# Editing a minibinder against a fungal glutaredoxin domain

The surface this binder covers is a patch of loops and adjoining helices, where two tyrosines and a proline offer packing surfaces among lysines, serines and other polar residues. It belongs to a glutaredoxin domain-containing protein from Tremellomycetes.

Target sequence: MSFTAFQRLTTLSTHITRAPISTRYFATAQTATIGSSISTPNMSSDVKYLVDKAIADNKVVVFSKTYCPYCKRAKSYLAEDTKDIEILELDERDDGPAIQAYLKDLNGQGTVPHVYINKEFIGGSSDLLKLSHEQVKKKISAASSA

Starting binder, 76 residues: SDEEEVKPSEEDMNNPTEVAKFKVGKNKVTVFKTKSGKYMVQVWIDGDFNSMRAYRSEESALRYARRQVEKLKAAS

Predicted starting complex, target first:
Amino acid sequence: MSFTAFQRLTTLSTHITRAPISTRYFATAQTATIGSSISTPNMSSDVKYLVDKAIADNKVVVFSKTYCPYCKRAKSYLAEDTKDIEILELDERDDGPAIQAYLKDLNGQGTVPHVYINKEFIGGSSDLLKLSHEQVKKKISAASSA
Amino acid sequence: SDEEEVKPSEEDMNNPTEVAKFKVGKNKVTVFKTKSGKYMVQVWIDGDFNSMRAYRSEESALRYARRQVEKLKAAS
Repeated sequence: MSFTAFQRLTTLSTHITRAPISTRYFATAQTATIGSSISTPNMSSDVKYLVDKAIADNKVVVFSKTYCPYCKRAKSYLAEDTKDIEILELDERDDGPAIQAYLKDLNGQGTVPHVYINKEFIGGSSDLLKLSHEQVKKKISAASSA
Repeated sequence: SDEEEVKPSEEDMNNPTEVAKFKVGKNKVTVFKTKSGKYMVQVWIDGDFNSMRAYRSEESALRYARRQVEKLKAAS
């Protein structure tokens, strides 16, 4: 049986207000990237920016670990519907544990994968597999950015 | 099933520690120790996940892992 519990923030009560989500939350973009690349790692701010940007810039994002069979299943399922999948393999990154911690705070899910389609958090592998391929394709082509 | 075999859980994917890795061509068998104290053995065939089992002890996991390595060698 899949894992239980997956909620997202049921914030806000009622209004489905297509209220823009990514309207805030952005740490100042400190674009001073001048080549002295690794001098000062501010992991928590860098992680939030990285995750938020990946979600904002890509139709489909999977936060994954290479050794996780559930992640493999999610990626294979999505690959039937689109070739454009941004995959972050957290076990291959030095900031992977911090990314996973941020995602846990954001989504309430401590395990991988975390699947996003059109900025919408779908959940993990079992949540994704509840959607038919037609539903996935519809979410991918939805005009959330237009 | 084996009395040393236990069920893996999703939490076991949460940053386990690699105990061993065996490569056979494009295939690999890995053994991880989970934070809950289980030992997971994963078999990957040409980059695709093939199977995973978990055990109570490192010895049982390594025995299974070595058996899988021998199967992969015989198939290559």

The binder meets this patch with a loop near its N-terminus and several strands. All structures and outcomes here are computed, and none has been measured. Each trial edits the best design so far and is compared with it.

## Trial 1: Q42->N

Binder Q42, on the third strand, hydrogen-bonds to the backbone of target Y67. The Q42->N variant is predicted to enhance affinity, and it becomes the best design so far.

N42 packs against target P69 instead. In the binder's loop, M13 loses its backbone hydrogen bond to target Y67, while S9 gains one to target Y70 and E10 bonds to target S126. The shorter side chain may let the binder settle differently on the patch.

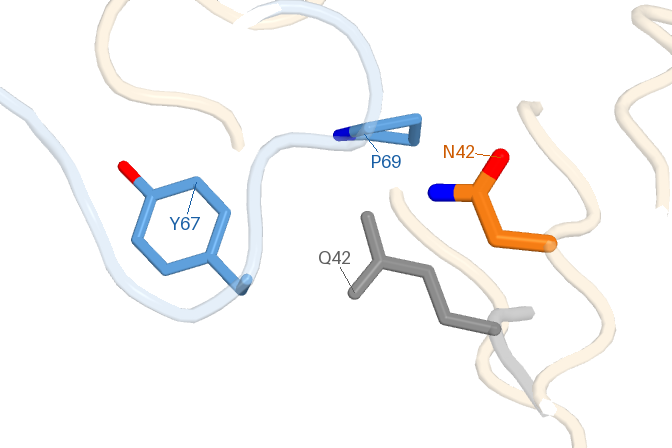
Q42->N beside target Y67 and P69, with the old side chain gray, the new one orange and target residues blue. Throughout, dashed lines are the polar contacts of just the one model drawn; only those that persist from model to model count as bonds in the text.

## Trial 2: E10->D

Binder E10 lies against target Y70 and S125, and hydrogen-bonds to the backbone of S125 and S126 and to the S126 side chain. With E10->D, predicted affinity is far lower.

The variant has no reliable modelled pose. Aspartate keeps the charge but is one carbon shorter, so it probably cannot reach the same partners.

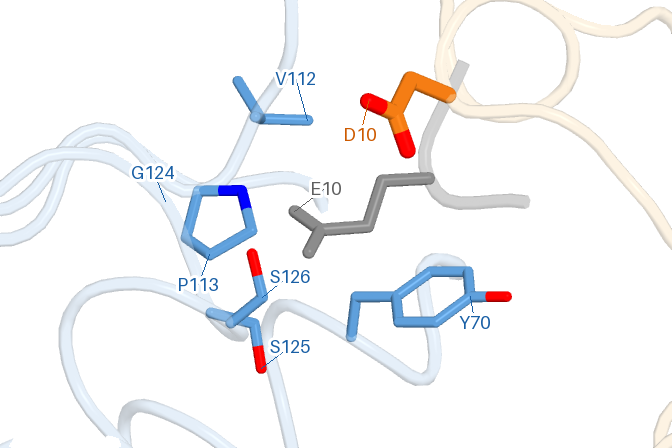
E10->D with target Y70, S125 and S126.

## Trial 3: P16->F

P16, in the binder's loop, rests on target Y67. P16->F is expected to weaken the complex greatly.

No convincing docking emerges. Proline restricts the backbone, and a large aromatic ring may be no substitute for that compact, rigid shape.

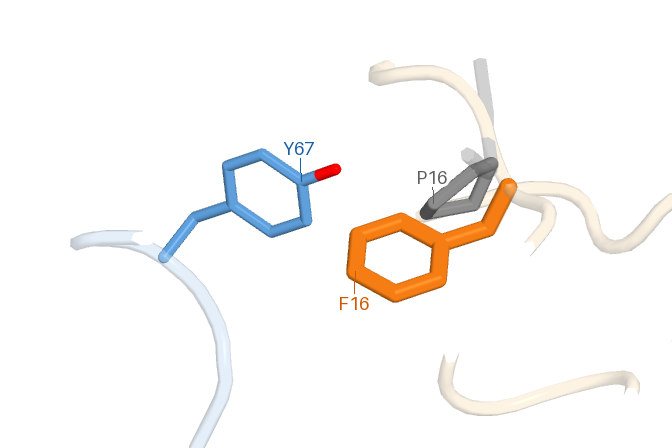
P16->F next to target Y67.

## Trial 4: E10->Q and F32->L

Binder E10 bonds to target S125 and S126, while F32, on the second strand, packs against target Y67. With both edits, the complex is predicted to be much less stable.

The binder's placement becomes uncertain. Glutamine removes a charge and leucine an aromatic ring, and either could be responsible.

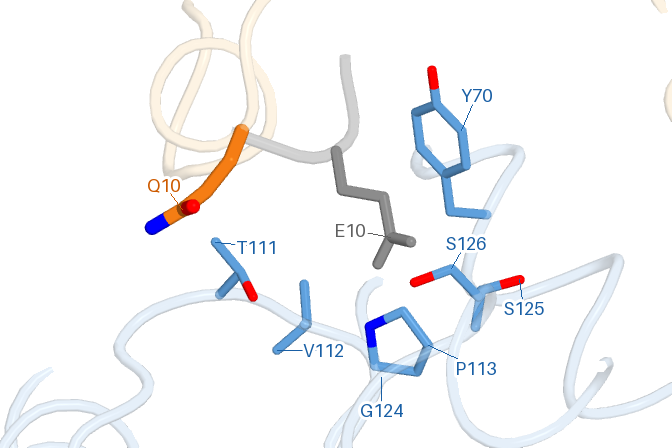
E10->Q with target Y70, S125 and S126.

## Trial 5: E10->Q and N15->S

The same change at E10 now comes with one at loop residue N15, which hydrogen-bonds to target K65. The predicted outcome is a large loss of affinity.

Again the pose is unresolved. Both edits alter hydrogen-bonding groups, so their effects cannot be separated.

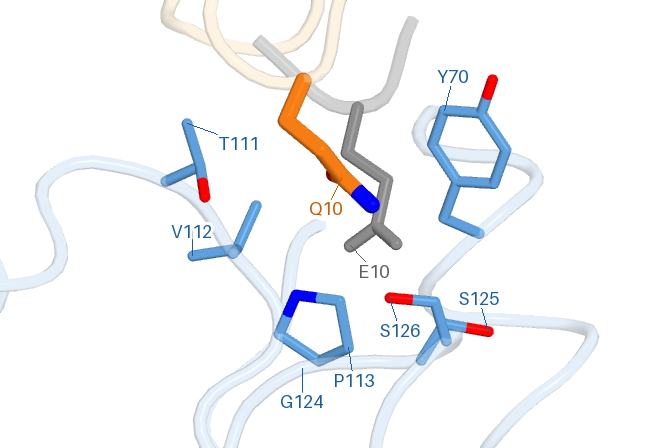
E10->Q among target T111, S125 and S126.

## Trial 6: E11->I and F49->M

Binder E11, in the loop, only grazes target T111, and F49, on the fourth strand, packs against target P69. This pair is computed to reduce affinity sharply.

There is no dependable pose to inspect. A greasy residue at a probably exposed position could be at fault, as could a flexible chain replacing a ring.

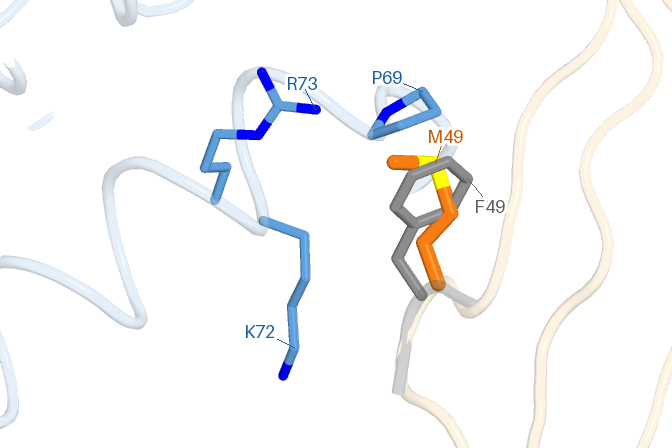
F49->M near target P69, K72 and R73.

## Trial 7: E11->K and D48->Y

Binder E11 brushes target T111, while D48, on the fourth strand, forms a salt bridge with target K72. Modelled affinity for the double variant is much lower.

The binder finds no clear position. Tyrosine cannot form the salt bridge, and both edits make the binder more positive, which may suit a lysine-bearing patch poorly.

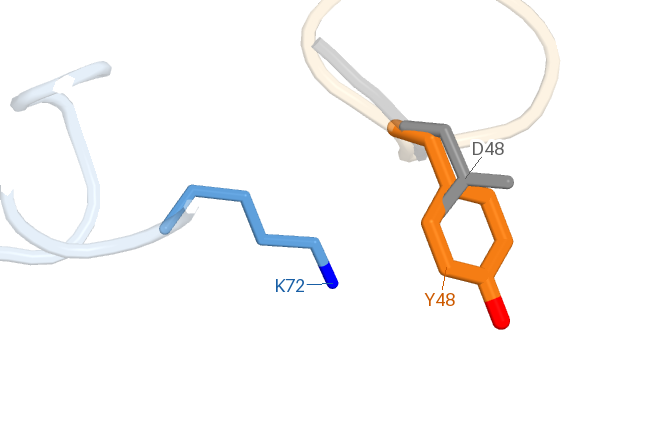
D48->Y beside target K72.

## Trial 8: P8->K and S9->E

In the binder's loop, P8 lightly touches target Y70, and the backbone of S9 hydrogen-bonds to it. These edits are expected to weaken the complex severely.

No trustworthy arrangement is found. Losing a proline and adding two long, charged side chains might disturb the loop just ahead of E10.

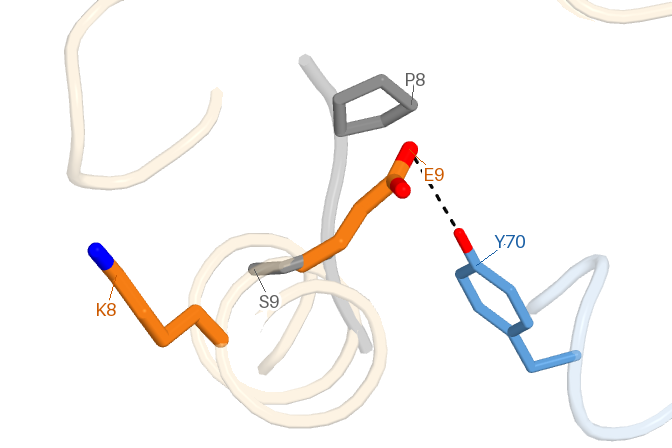
P8->K and S9->E near target Y70.

## Trial 9: P16->Q

Binder P16, which sits against target Y67, now becomes a polar residue. The resulting complex is predicted to be far less stable.

Its geometry is uncertain. Since phenylalanine and glutamine fare alike, the likely requirement is proline's own shape.

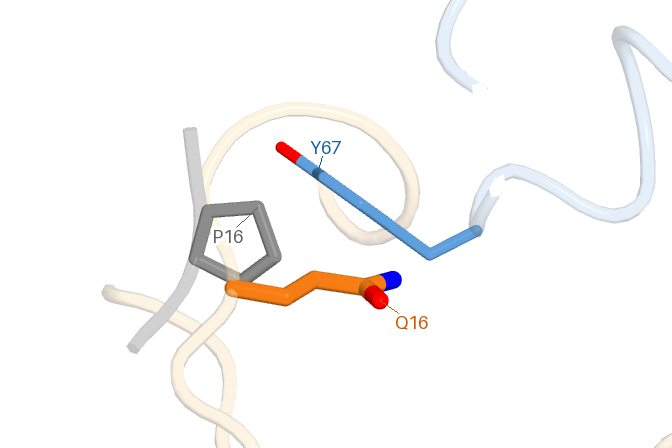
P16->Q next to target Y67.

## Trial 10: N15->Q

Binder N15 hydrogen-bonds to target K65, and this edit lengthens it by one carbon. The prediction is a steep loss of affinity.

The variant lacks a well-defined pose. The amide group is retained, which suggests that its exact position matters.

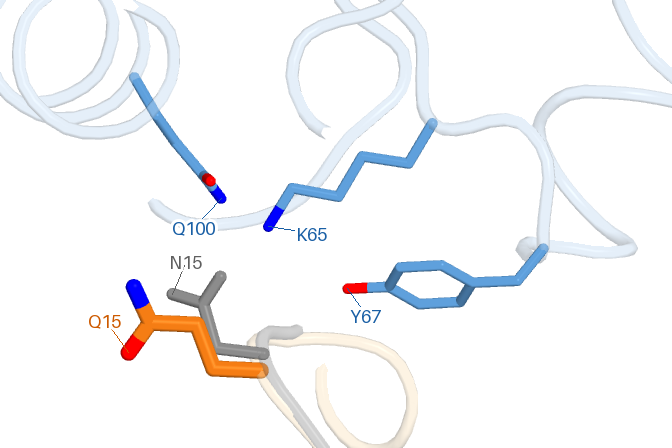
N15->Q with target K65, Y67 and Q100.

## Trial 11: N15->R

The same partner of target K65 now becomes long and positively charged. N15->R is predicted to reduce affinity heavily.

The model cannot place this binder with confidence. Arginine cannot accept the lysine's hydrogen bond through its side chain and may repel it. Like glutamine, it may also simply be too long.

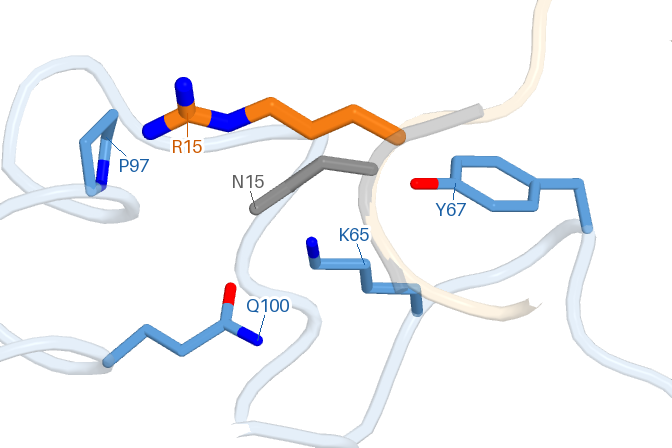
N15->R with target K65, Y67 and Q100.

## Trial 12: S9->T and F49->V

Binder S9 bonds through its backbone to target Y70, and F49 lies on target P69. With both edits, predicted affinity is far higher. They are carried forward with Q42->N as the best design so far.

T9 makes only glancing contact with Y70, whereas V49 packs against both P69 and target K72. Binder M40 also comes to rest on Y70. A smaller residue at 49 may let the strands approach more closely, and valine suits strands well, though neither edit is tested alone.

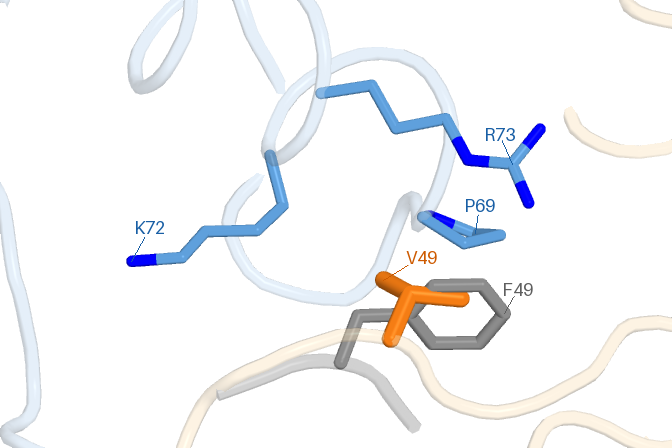
F49->V near target P69, K72 and R73.

## Trial 13: N14->S and N42->L

Binder N14, in the loop, hydrogen-bonds to target Q100 and packs against T111, while N42 contacts target P69. The pair is expected to weaken the complex drastically.

No credible pose results. Serine may fall short of Q100, or leucine may fit poorly where the small polar amide sat.

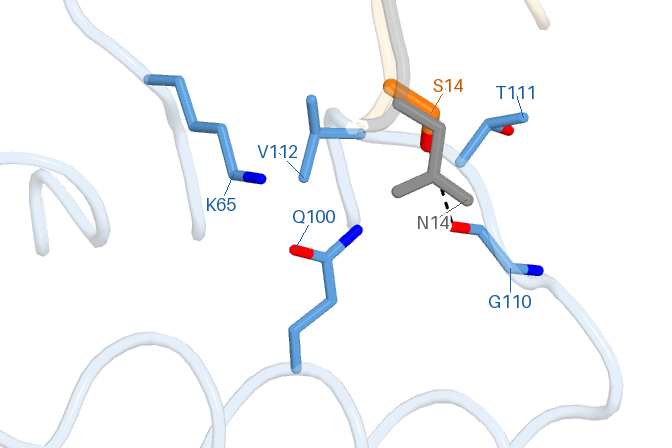
N14->S with target Q100 and T111.

## Trial 14: K26->V and F32->V

Binder K26, in a loop, has no consistent contact with the target, whereas F32 packs against target Y67. With these edits, the complex is predicted to be less stable.

Neither valine keeps contact with the target. Binder N14 loses its bond to target Q100, although E11 now leans on target T111. Losing the ring against Y67 is a plausible cause, but K26->V may contribute.

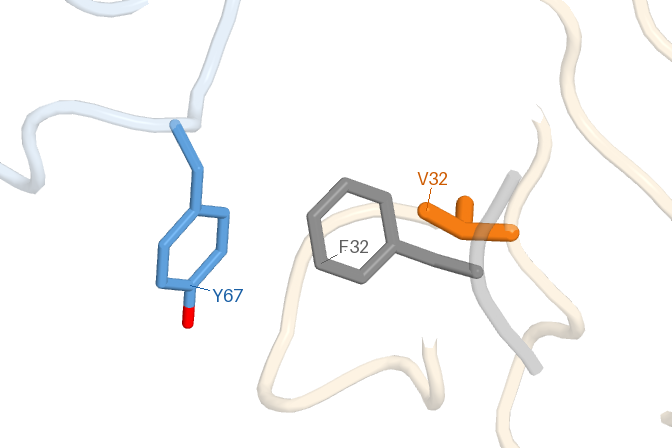
F32->V beside target Y67.

## Trial 15: D48->Q and V49->L

Binder D48 now only skims target K72 and S76, while V49 packs against P69 and K72. The predicted outcome is a loss of affinity.

Q48 stays peripheral, and L49 keeps P69 but loses K72. Binder E11 gains contact with target T111, but M40 leaves target Y70 and E10 loses its bond to the S125 backbone. Leucine may hold the strands too far out, though the lost charge at 48 could also matter.

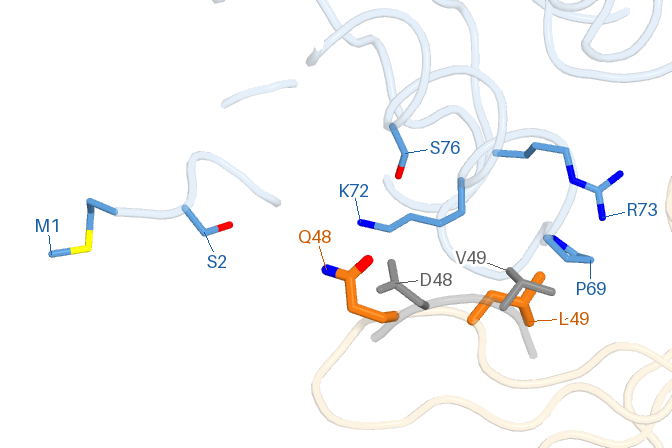
D48->Q and V49->L with target P69, K72 and S76.

## Trial 16: V49->Y

Binder V49, against target P69 and K72, is now changed alone. V49->Y is computed to be strongly affinity-reducing.

Y49 touches both residues and binder E11 gains target T111, but M40 again loses target Y70. That contact is absent with phenylalanine, leucine and tyrosine at 49, suggesting that bulk here hinders packing nearby.

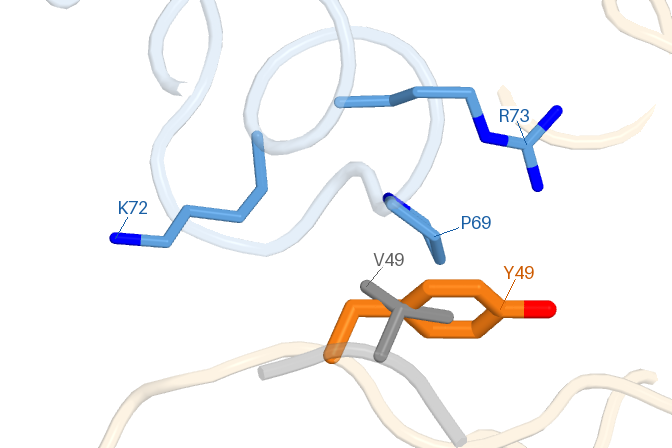
V49->Y near target P69, K72 and R73.

## Trial 17: E10->Y

Binder E10 packs against target Y70 and S125 and hydrogen-bonds to S125 and S126. With tyrosine in its place, predicted affinity is much lower.

Y10 packs against Y70 and S126 but makes none of glutamate's hydrogen bonds. A new bond from binder N14 to the backbone of target G110 apparently cannot compensate. The site seems to need a well-placed carboxylate more than extra packing.

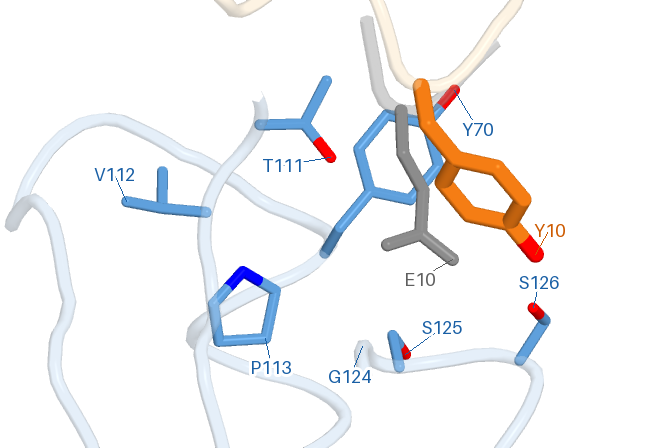
E10->Y with target Y70, S125 and S126.

## The final design

The best design overall comes from trial 12 and carries S9->T, Q42->N and F49->V. It is predicted to bind far better than the starting binder, with a confidently modelled interface.

Final sequence: SDEEEVKPTEEDMNNPTEVAKFKVGKNKVTVFKTKSGKYMVNVWIDGDVNSMRAYRSEESALRYARRQVEKLKAAS

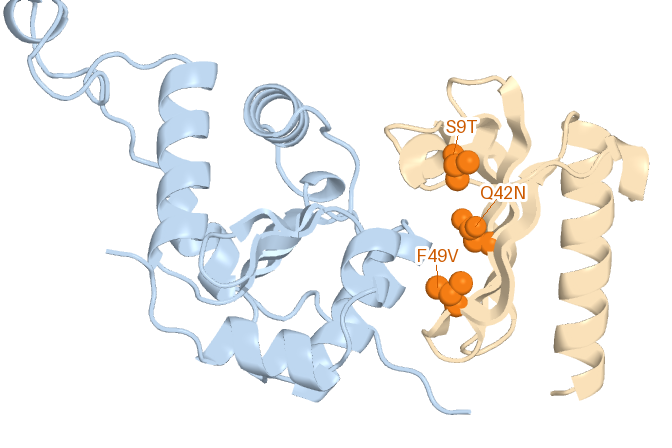
The final complex, with the target pale blue, the binder pale orange and side chains that differ from the start as orange spheres.

## What this target wants

The predictions favor close packing around target Y67, C68, P69 and Y70. Binder P16 and aromatic F32 cover Y67, while M13, M40, W44 and M52, none of them edited here, supply further hydrophobic contact. Over P69, compact side chains are favored: asparagine at binder position 42 and valine at 49.

Around that center, the predictions favor polar groups of the right length: binder E10 for target S125 and S126, N15 for K65 and, less certainly, N14 for Q100. They argue against shortening E10 or making it aromatic, lengthening N15, replacing P16, and putting a bulky ring at 49.